Substitutions in a minibinder against ThiS

The starting design was a helical minibinder of 94 residues, set against the thiamine biosynthesis protein ThiS from Actinomycetes, or possibly one domain of it.

Target sequence: MHITVNGEARETAATTVEELVVEEVGQAPGAGTAVAIDAEVVPRSEWGSTRVAEGSRVDILTAVQGG

Starting design: SLQDFENEMLAAIDNGDLADLFDTMNDLGGDYYHRVRKFPKLHARYRRAVRRMVKVLLKVQKAGEPPTKEQKRKLKKALKEIIETLEEVEAAEN

A model of the two together, with the target as the first chain:
């Protein structure tokens, strides 16, 4: 599957937002991460049930780096 | 309430507390994710405002520094548009 993550082209086997976040961050974060798909925030409660589509623009915001 | 979300997000922006900001964005999104989609025009306005906020946040994140005064101003402007749009969603739902 071919998507954009934080403005960069990415090929991924992830099928849900949760899987993609784990792939990008290395673990399922407890706090301090927000995800938007095509400029819409996908709330954390929906990550496991929200599928990532071919050609999606995904933005992953994380405060792990001290913001 | 939308006012509670707005107040919390404004405080997080002012303090440069990105973790709290992102957590509050998740909570706000949780309340409105399925509701805003029912109104295509309002959904489009919501997405445009979120895009503006996210663009600034990605720059703040990449810089690794607290948001500048100008970045805080841009974030608050986008936040106001988000809240106003969601207020219209609530009015449309009655």
């Amino acid at each position: 599957m071919h998507i954009t993550v934080n403005g960069e082209a990415r090929e991924t086997a992830a099928t849900t937002v949760e899987e993609l976040v784990v792939e990008e961050v290395g673990q399922a974060p407890g706090a301090g991460t927000a995800v938007a798909i095509d400029a819409e925030v996908v709330p954390r409660s929906e990550w496991g049930s929200t599928r990532v589509a071919e050609g999606s623009r995904v933005d992953i915001l994380t405060a792990v780096q001290g913001g | 309430s939308l006012q509670d979300f707005e107040n919390e997000m404004l405080a997080a922006i002012d303090n440069g507390d990105l973790a709290d900001l992102f957590d509050t964005m998740n909570d706000l999104g949780g309340d409105y994710y399925h509701r805003v989609r029912k109104f295509p025009k309002l959904h489009a306005r919501y997405r445009r405002a979120v895009r503006r906020m996210v663009k600034v946040l990605l720059k703040v994140q990449k810089a690794g520094e607290p948001p500048t005064k100008e970045q805080k101003r841009k974030l608050k402007k986008a936040l106001k548009e988000i809240i106003e749009t969601l207020e219209e969603v609530e009015a449309a739902e009655n």

The binder met the target through its second and third helices. On the second, Phe22 lay across target Gly32, Ala34 and Leu61 to Ala63, while Asp23 and Asn26 hydrogen-bonded to the target's backbone. Binder Arg37 and His43 both engaged target Glu40, and the third helix ran on past target Ala39, Asp59 and Leu61. Every structure and every effect on binding described here was computed rather than measured.

The first candidate carried Glu65→Lys and was predicted to bind as well as the starting design, which remained the current lead. Neither side chain held a contact from this binder loop, which probably explained why reversing the charge mattered so little.

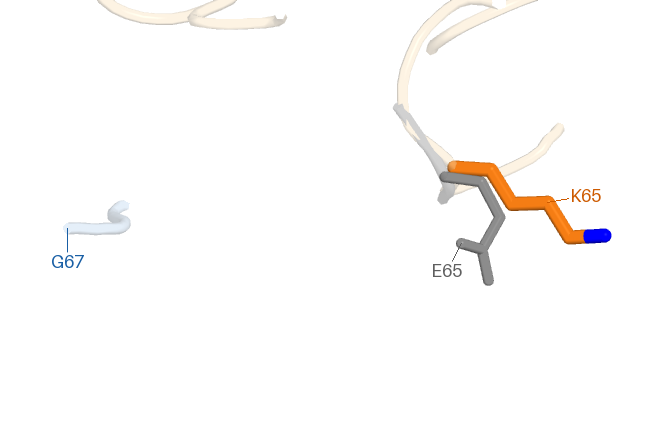
Glu65→Lys near target Gly67, with the old side chain gray, the new one orange and the target blue. Each close-up shows one of several predicted models, with close polar atoms joined by dashes; some don't hold up in repeat predictions, and the text doesn't count them.

According to the model, Asp4→Gly, Phe22→Tyr and Thr24→Asn together increased binding, and this candidate became the current lead. Tyr22 kept the phenylalanine's contacts and added target Thr33, while binder positions 4 and 24 stayed off the interface. The extra packing may have helped, but no substitution could be credited alone.

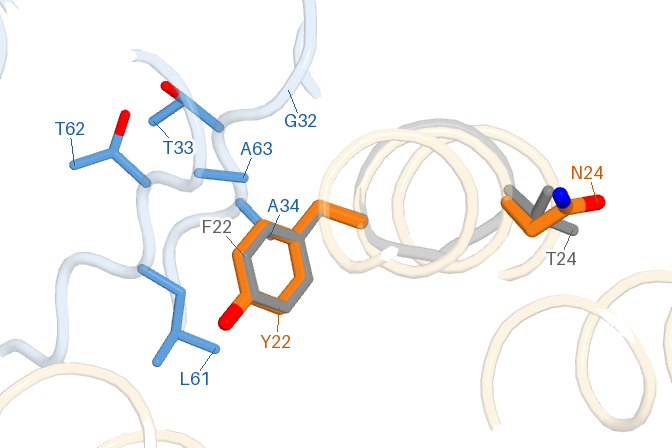
Phe22→Tyr and Thr24→Asn, with target Gly32 to Ala34 and Leu61 to Ala63.

The candidate with Tyr22→Leu, Gly30→Tyr and Arg37→Asn was indistinguishable from the current lead in predicted binding and was not kept. Leucine covered the same patch as tyrosine, suggesting that a ring was not essential. Binder Tyr30 packed on target Pro43, while Asn37 gave up the salt bridge to target Glu40, so a gain and a loss may have cancelled.

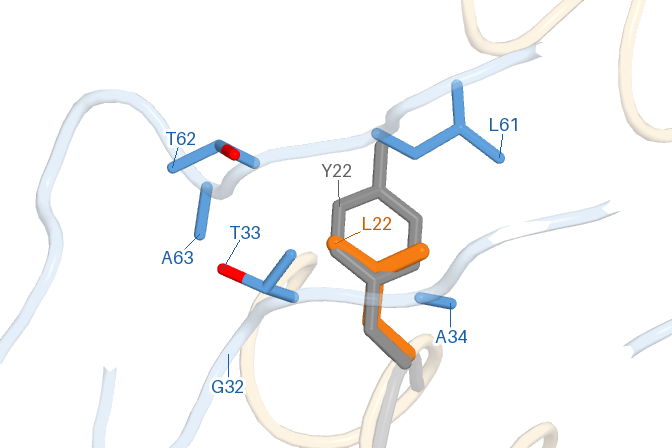
Tyr22→Leu with target Gly32 to Ala34 and Leu61 to Ala63.

Once Leu10→Val was in the sequence, predicted affinity was unchanged, and the current lead stayed. This first-helix position made no lasting contact with the target in either form.

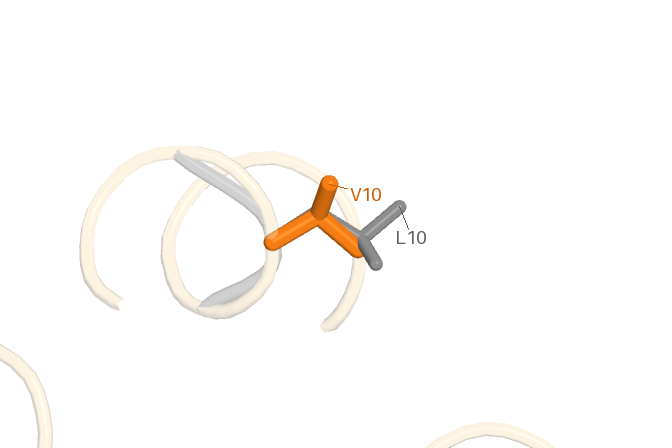
Leu10→Val, with no target residue close enough to draw.

Following Leu18→Ile, Met25→Tyr and Tyr33→His, the target was expected to be bound worse than by the current lead. Ile18 packed on target Ala63, Tyr25 on target Ala34 and Val41, and His33 hydrogen-bonded to target Glu46. However, binder positions 33 and 43 both stopped packing on target Glu40, a loss that may have outweighed the new contacts.

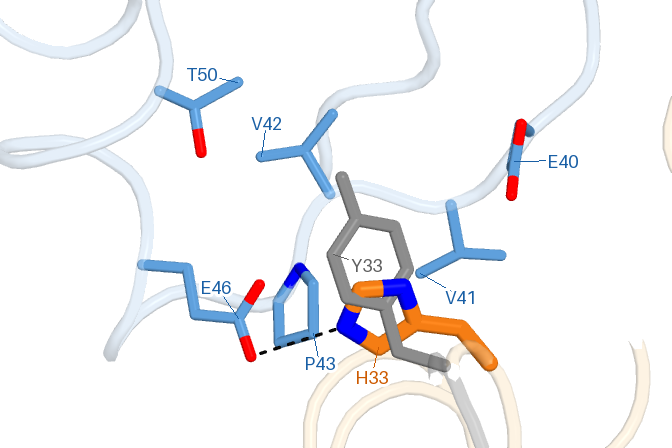
Tyr33→His with target Glu40 to Pro43, Glu46 and Thr50.

In the model, Met25→Leu, Gly29→Glu and Leu58→Glu sharply decreased binding. Binder Leu58 had packed on target Asn6, Asp59 and Leu61, whereas glutamate kept only Asp59 and put one negative charge beside another. Repulsion and lost hydrophobic cover were plausible causes, although Leu25 and Glu29, both now against target Val41, could not be cleared of blame.

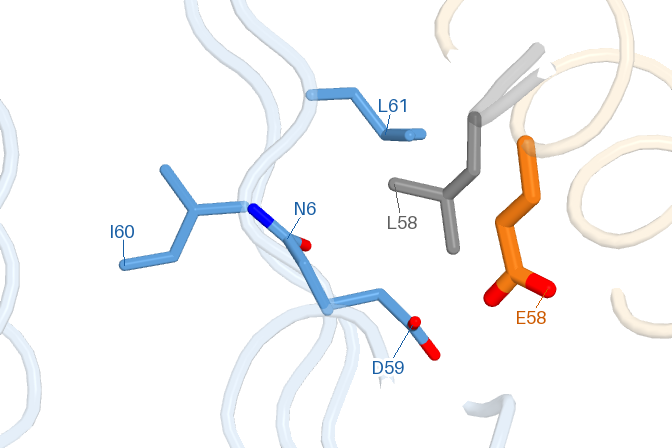
Leu58→Glu with target Asn6 and Asp59 to Leu61.

A candidate combining Asn26→Tyr, Arg47→Trp and Val54→Lys was far inferior to the current lead in predicted binding. It could not be placed reliably on the target, so its contacts were unknown. Binder Asn26 had hydrogen-bonded to the backbone of target Thr33 and Arg44, and Arg47 to that of target Asp38. Bulky rings were probably poor replacements for such closely fitted polar groups.

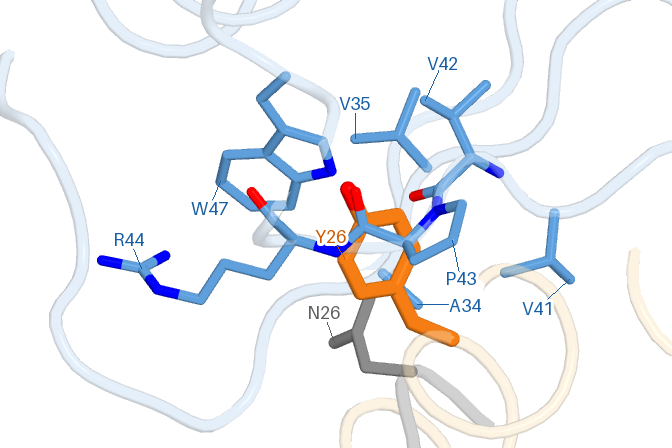
Asn26→Tyr laid onto the earlier design's pose, with target Ala34, Val35, Val41 to Arg44 and Trp47.

With Asn26→Trp, Arg47→Met and Leu57→Phe in place, computed affinity was much lower. Again no dependable binding mode emerged. The same two backbone-binding residues had been replaced, and a ring had been added where binder Leu57 rested on target Leu61; their separate effects could not be told apart.

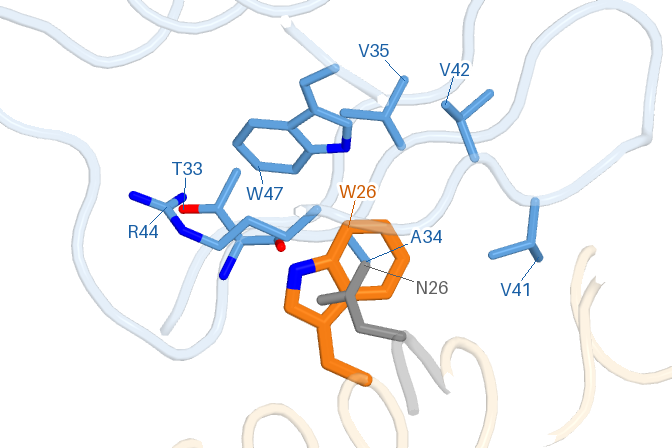
Asn26→Trp with target Thr33 to Val35, Val41, Val42, Arg44 and Trp47.

After Arg37→Lys, His43→Arg and Met53→Leu, the target was predicted to be bound better, and this candidate became the current lead. The salt bridge to target Glu40 passed from binder position 37 to Arg43, where histidine had offered a hydrogen bond. Lys37 only grazed the glutamate, and Leu53 made no contact. Binder Tyr46 took over packing on Glu40 from Tyr33, which gained target Val42. The third helix may have been the better place for the positive charge.

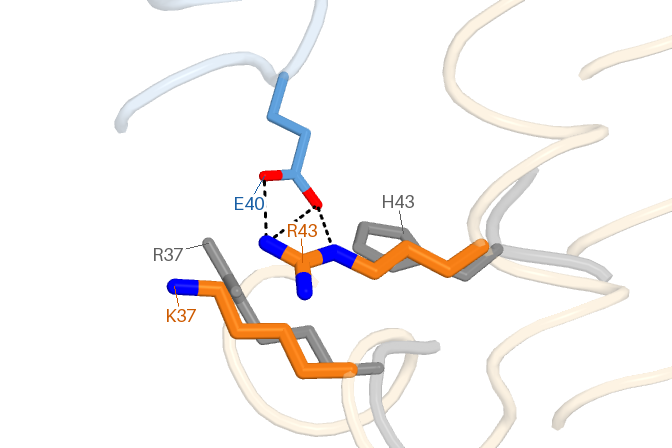
His43→Arg and Arg37→Lys with target Glu40.

According to the model, Gln61→Trp decreased binding. The binder's glutamine had hydrogen-bonded to the backbone of target Ile60 and Thr62, while tryptophan merely brushed Thr62. This stretch of strand appeared to need a polar partner more than a large surface.

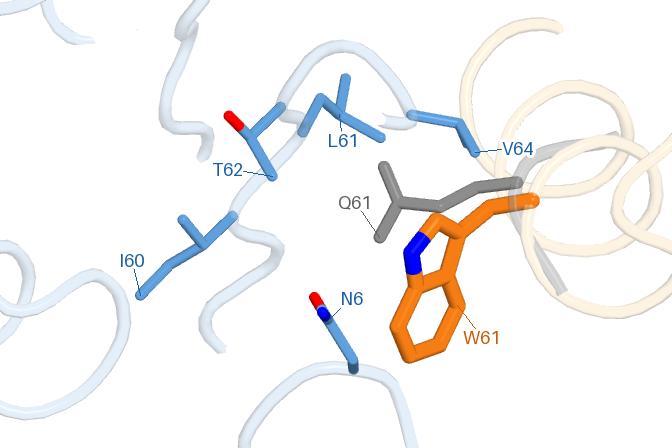
Gln61→Trp with target Asn6, Ile60 to Thr62 and Val64.

Set against the current lead, the candidate with Tyr22→Val, His34→Ala and Arg47→Asp was far inferior in computed binding. Val22 no longer reached target Thr62, Ala34 lost the hydrogen bond to target Glu46, and Asp47 lost the one to the backbone of target Asp38. The aspartate also brought negative charge to an acidic loop. Any of these could have contributed.

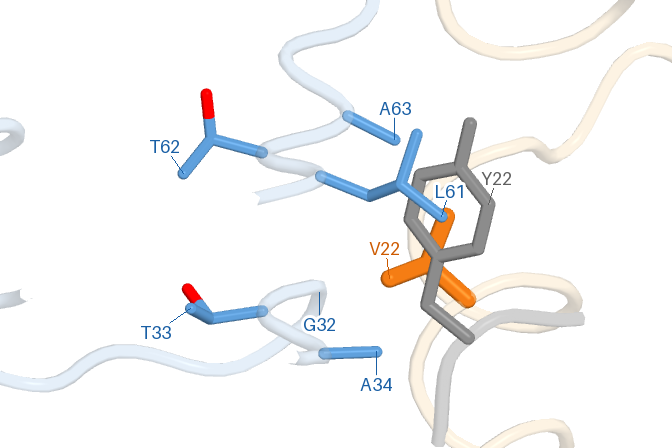
Tyr22→Val with target Gly32 to Ala34 and Leu61 to Ala63.

Once Arg52→Lys was introduced, expected affinity was about the same, and the substitution was not kept. It preserved the charge at a third-helix position that did not engage the target.

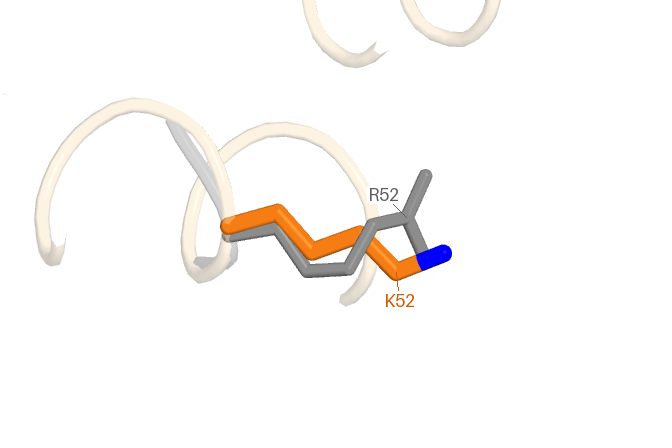
Arg52→Lys, with no target residue near enough to show.

Following Arg43→Ala, the target was predicted to be bound worse than by the current lead. The salt bridge from this position to target Glu40 vanished, along with binder Tyr46's packing on that residue and binder Arg47's backbone hydrogen bond. Binder Lys37 formed a replacement bridge without making up the loss, suggesting that Arg43 also organized its neighbors.

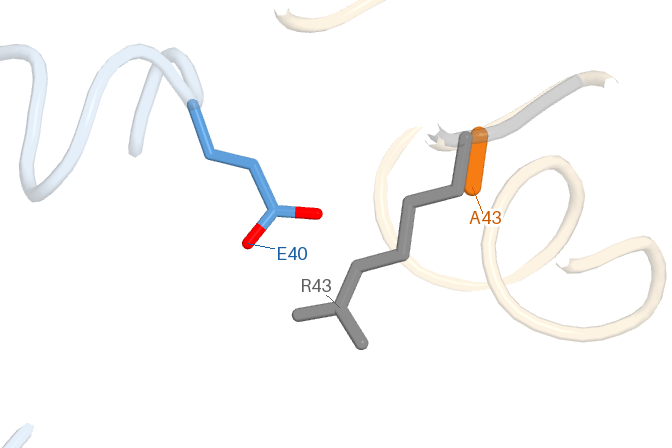
Arg43→Ala with target Glu40.

The model had Asp23→Ile, Met25→Ile and Asn26→His greatly decreasing binding. No trustworthy placement was found. Binder Asp23 had hydrogen-bonded to the backbone of target Gly32, which isoleucine's side chain cannot do, and Met25 had packed on target Ala34. This was also the third replacement of Asn26 to coincide with an unresolved complex, though never on its own.

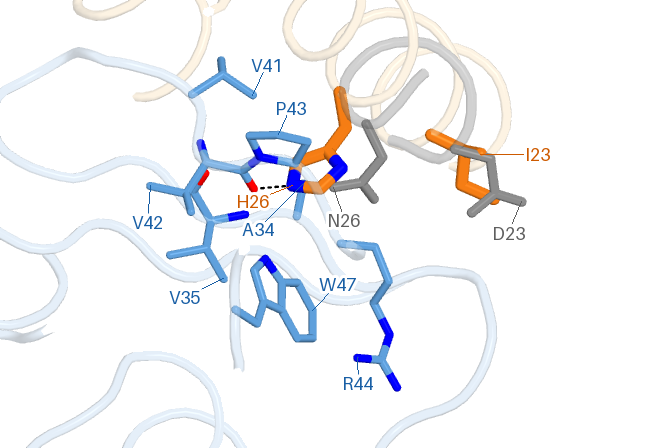
Asn26→His and Asp23→Ile with target Ala34, Val35, Val41 to Arg44 and Trp47.

The Arg47→Met candidate was inferior to the current lead in predicted binding. Methionine still packed on target Ala39 and Glu40 but could not hydrogen-bond to the backbone of target Asp38, and binder Tyr22 and Met25 slipped off target Ala34. The arginine's charged tip therefore seemed to matter beyond its length.

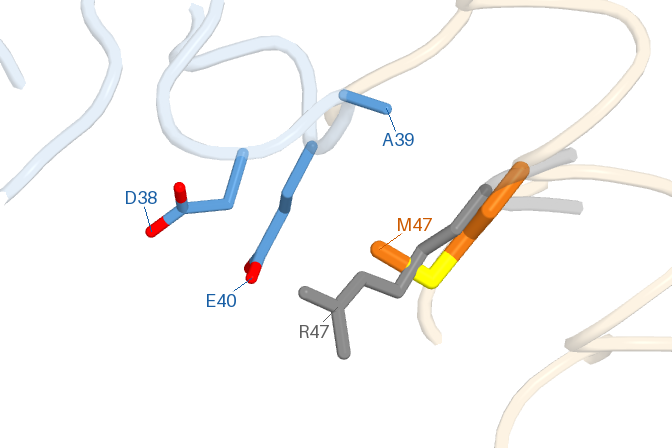
Arg47→Met with target Asp38, Ala39 and Glu40.

With Tyr22→Phe, Lys37→Arg and Lys38→Leu in the sequence, computed affinity was essentially unchanged, and the current lead stood. Phe22 matched the tyrosine's contacts, so the hydroxyl looked dispensable, and Leu38 stayed clear of the target. Arg37 regained its bridge to target Glu40 with no net benefit, perhaps because binder Arg43 already served that charge.

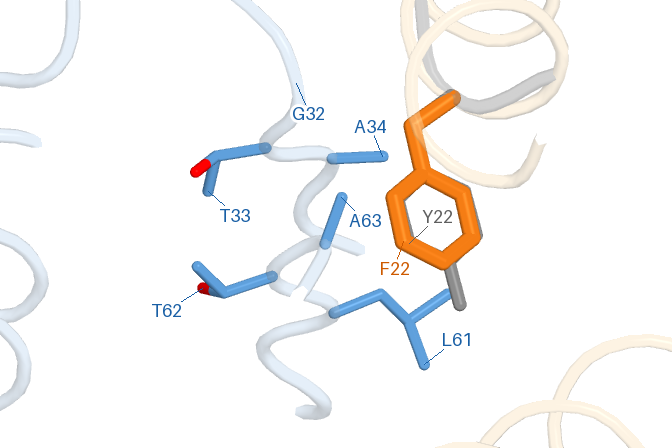
Tyr22→Phe with target Gly32 to Ala34 and Leu61 to Ala63.

Following Gly29→Ala, the target was expected to be bound better, and this candidate became the current lead. Glycine had scarcely reached target Val41 and Pro43, whereas alanine packed on both. Binder Asn26 also gained packing on target Arg44. The methyl group probably filled a small hydrophobic gap and may have steadied the helix. Glutamate had reached the same pair in a much poorer candidate, so contact alone was no guarantee.

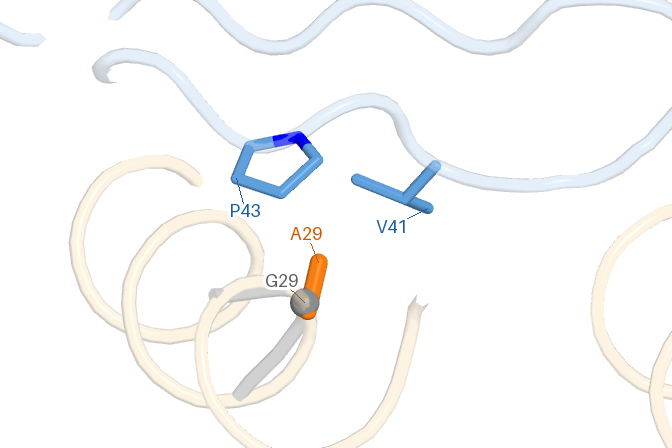
Gly29→Ala with target Val41 and Pro43.

According to the model, Asp23→Tyr, Gly30→Ile and Val50→Arg decreased binding by a wide margin. The complex was too uncertain for contacts to be read. Loss of binder Asp23's backbone bond, or crowding where binder Val50 had met target Ala39, might have been responsible. Size at position 30 was a weaker explanation, since tyrosine had been accommodated there.

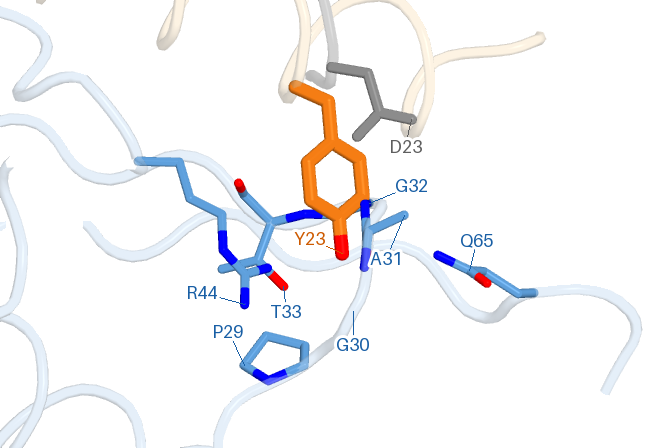
Asp23→Tyr laid onto the earlier design's pose, with target Pro29 to Thr33, Arg44 and Gln65.

The candidate with Arg47→Tyr, Leu58→Met and Gln61→Leu was inferior to the current lead in modelled binding. The binder shifted, and Met58 occupied the patch that binder Tyr22 had covered, while the tyrosine lost target Ala34, Leu61 and Thr62. The backbone hydrogen bonds from binder positions 47 and 61 were both gone, suggesting that they had helped hold the helices in register.

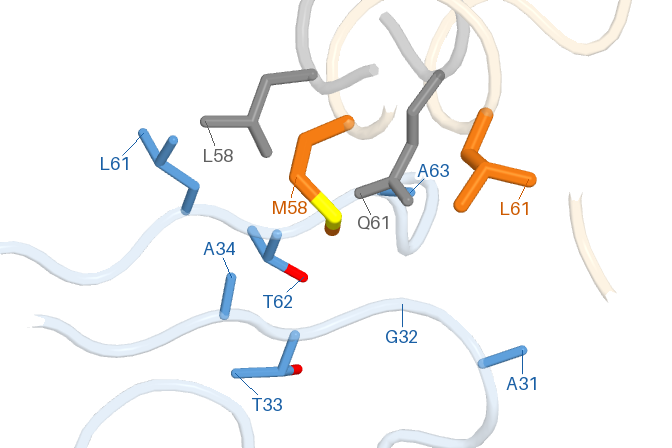
Leu58→Met and Gln61→Leu, with the old binder laid onto the new pose beside target Ala31 to Ala34 and Leu61 to Ala63.

The best design overall was the Gly29→Ala candidate, which also inherited Asp4→Gly, Phe22→Tyr, Thr24→Asn, Arg37→Lys, His43→Arg and Met53→Leu. It was predicted to bind far better than the starting design, with a confidently modelled interface.

Final design: SLQGFENEMLAAIDNGDLADLYDNMNDLAGDYYHRVKKFPKLRARYRRAVRRLVKVLLKVQKAGEPPTKEQKRKLKKALKEIIETLEEVEAAEN

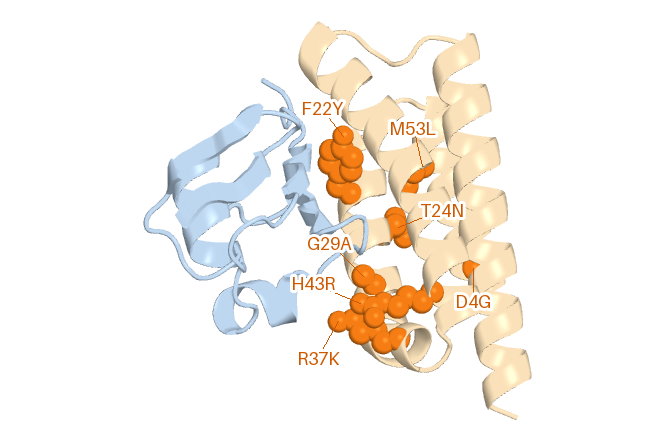
The whole final complex, with the target pale blue, the binder pale orange and side chains that differ from the start as orange spheres.

The predictions favored polar side chains facing the target's exposed backbone. Single substitutions supported binder Arg47 at target Asp38 and binder Gln61 at target Ile60 and Thr62; the case for binder Asp23 and Asn26 rested on combined changes. They also favored arginine at binder position 43 for target Glu40, and alanine at 29 against target Val41 and Pro43. Position 22 suited a sizeable hydrophobic side chain, with tyrosine, phenylalanine and leucine all covering the patch around target Ala34 and Leu61. Binder Tyr33, His34 and Leu58 looked worth keeping, though none was tested alone. The changes to avoid were bulky or nonpolar replacements for the backbone-binding residues and, less certainly, acidic side chains facing target Asp38, Glu40 or Asp59.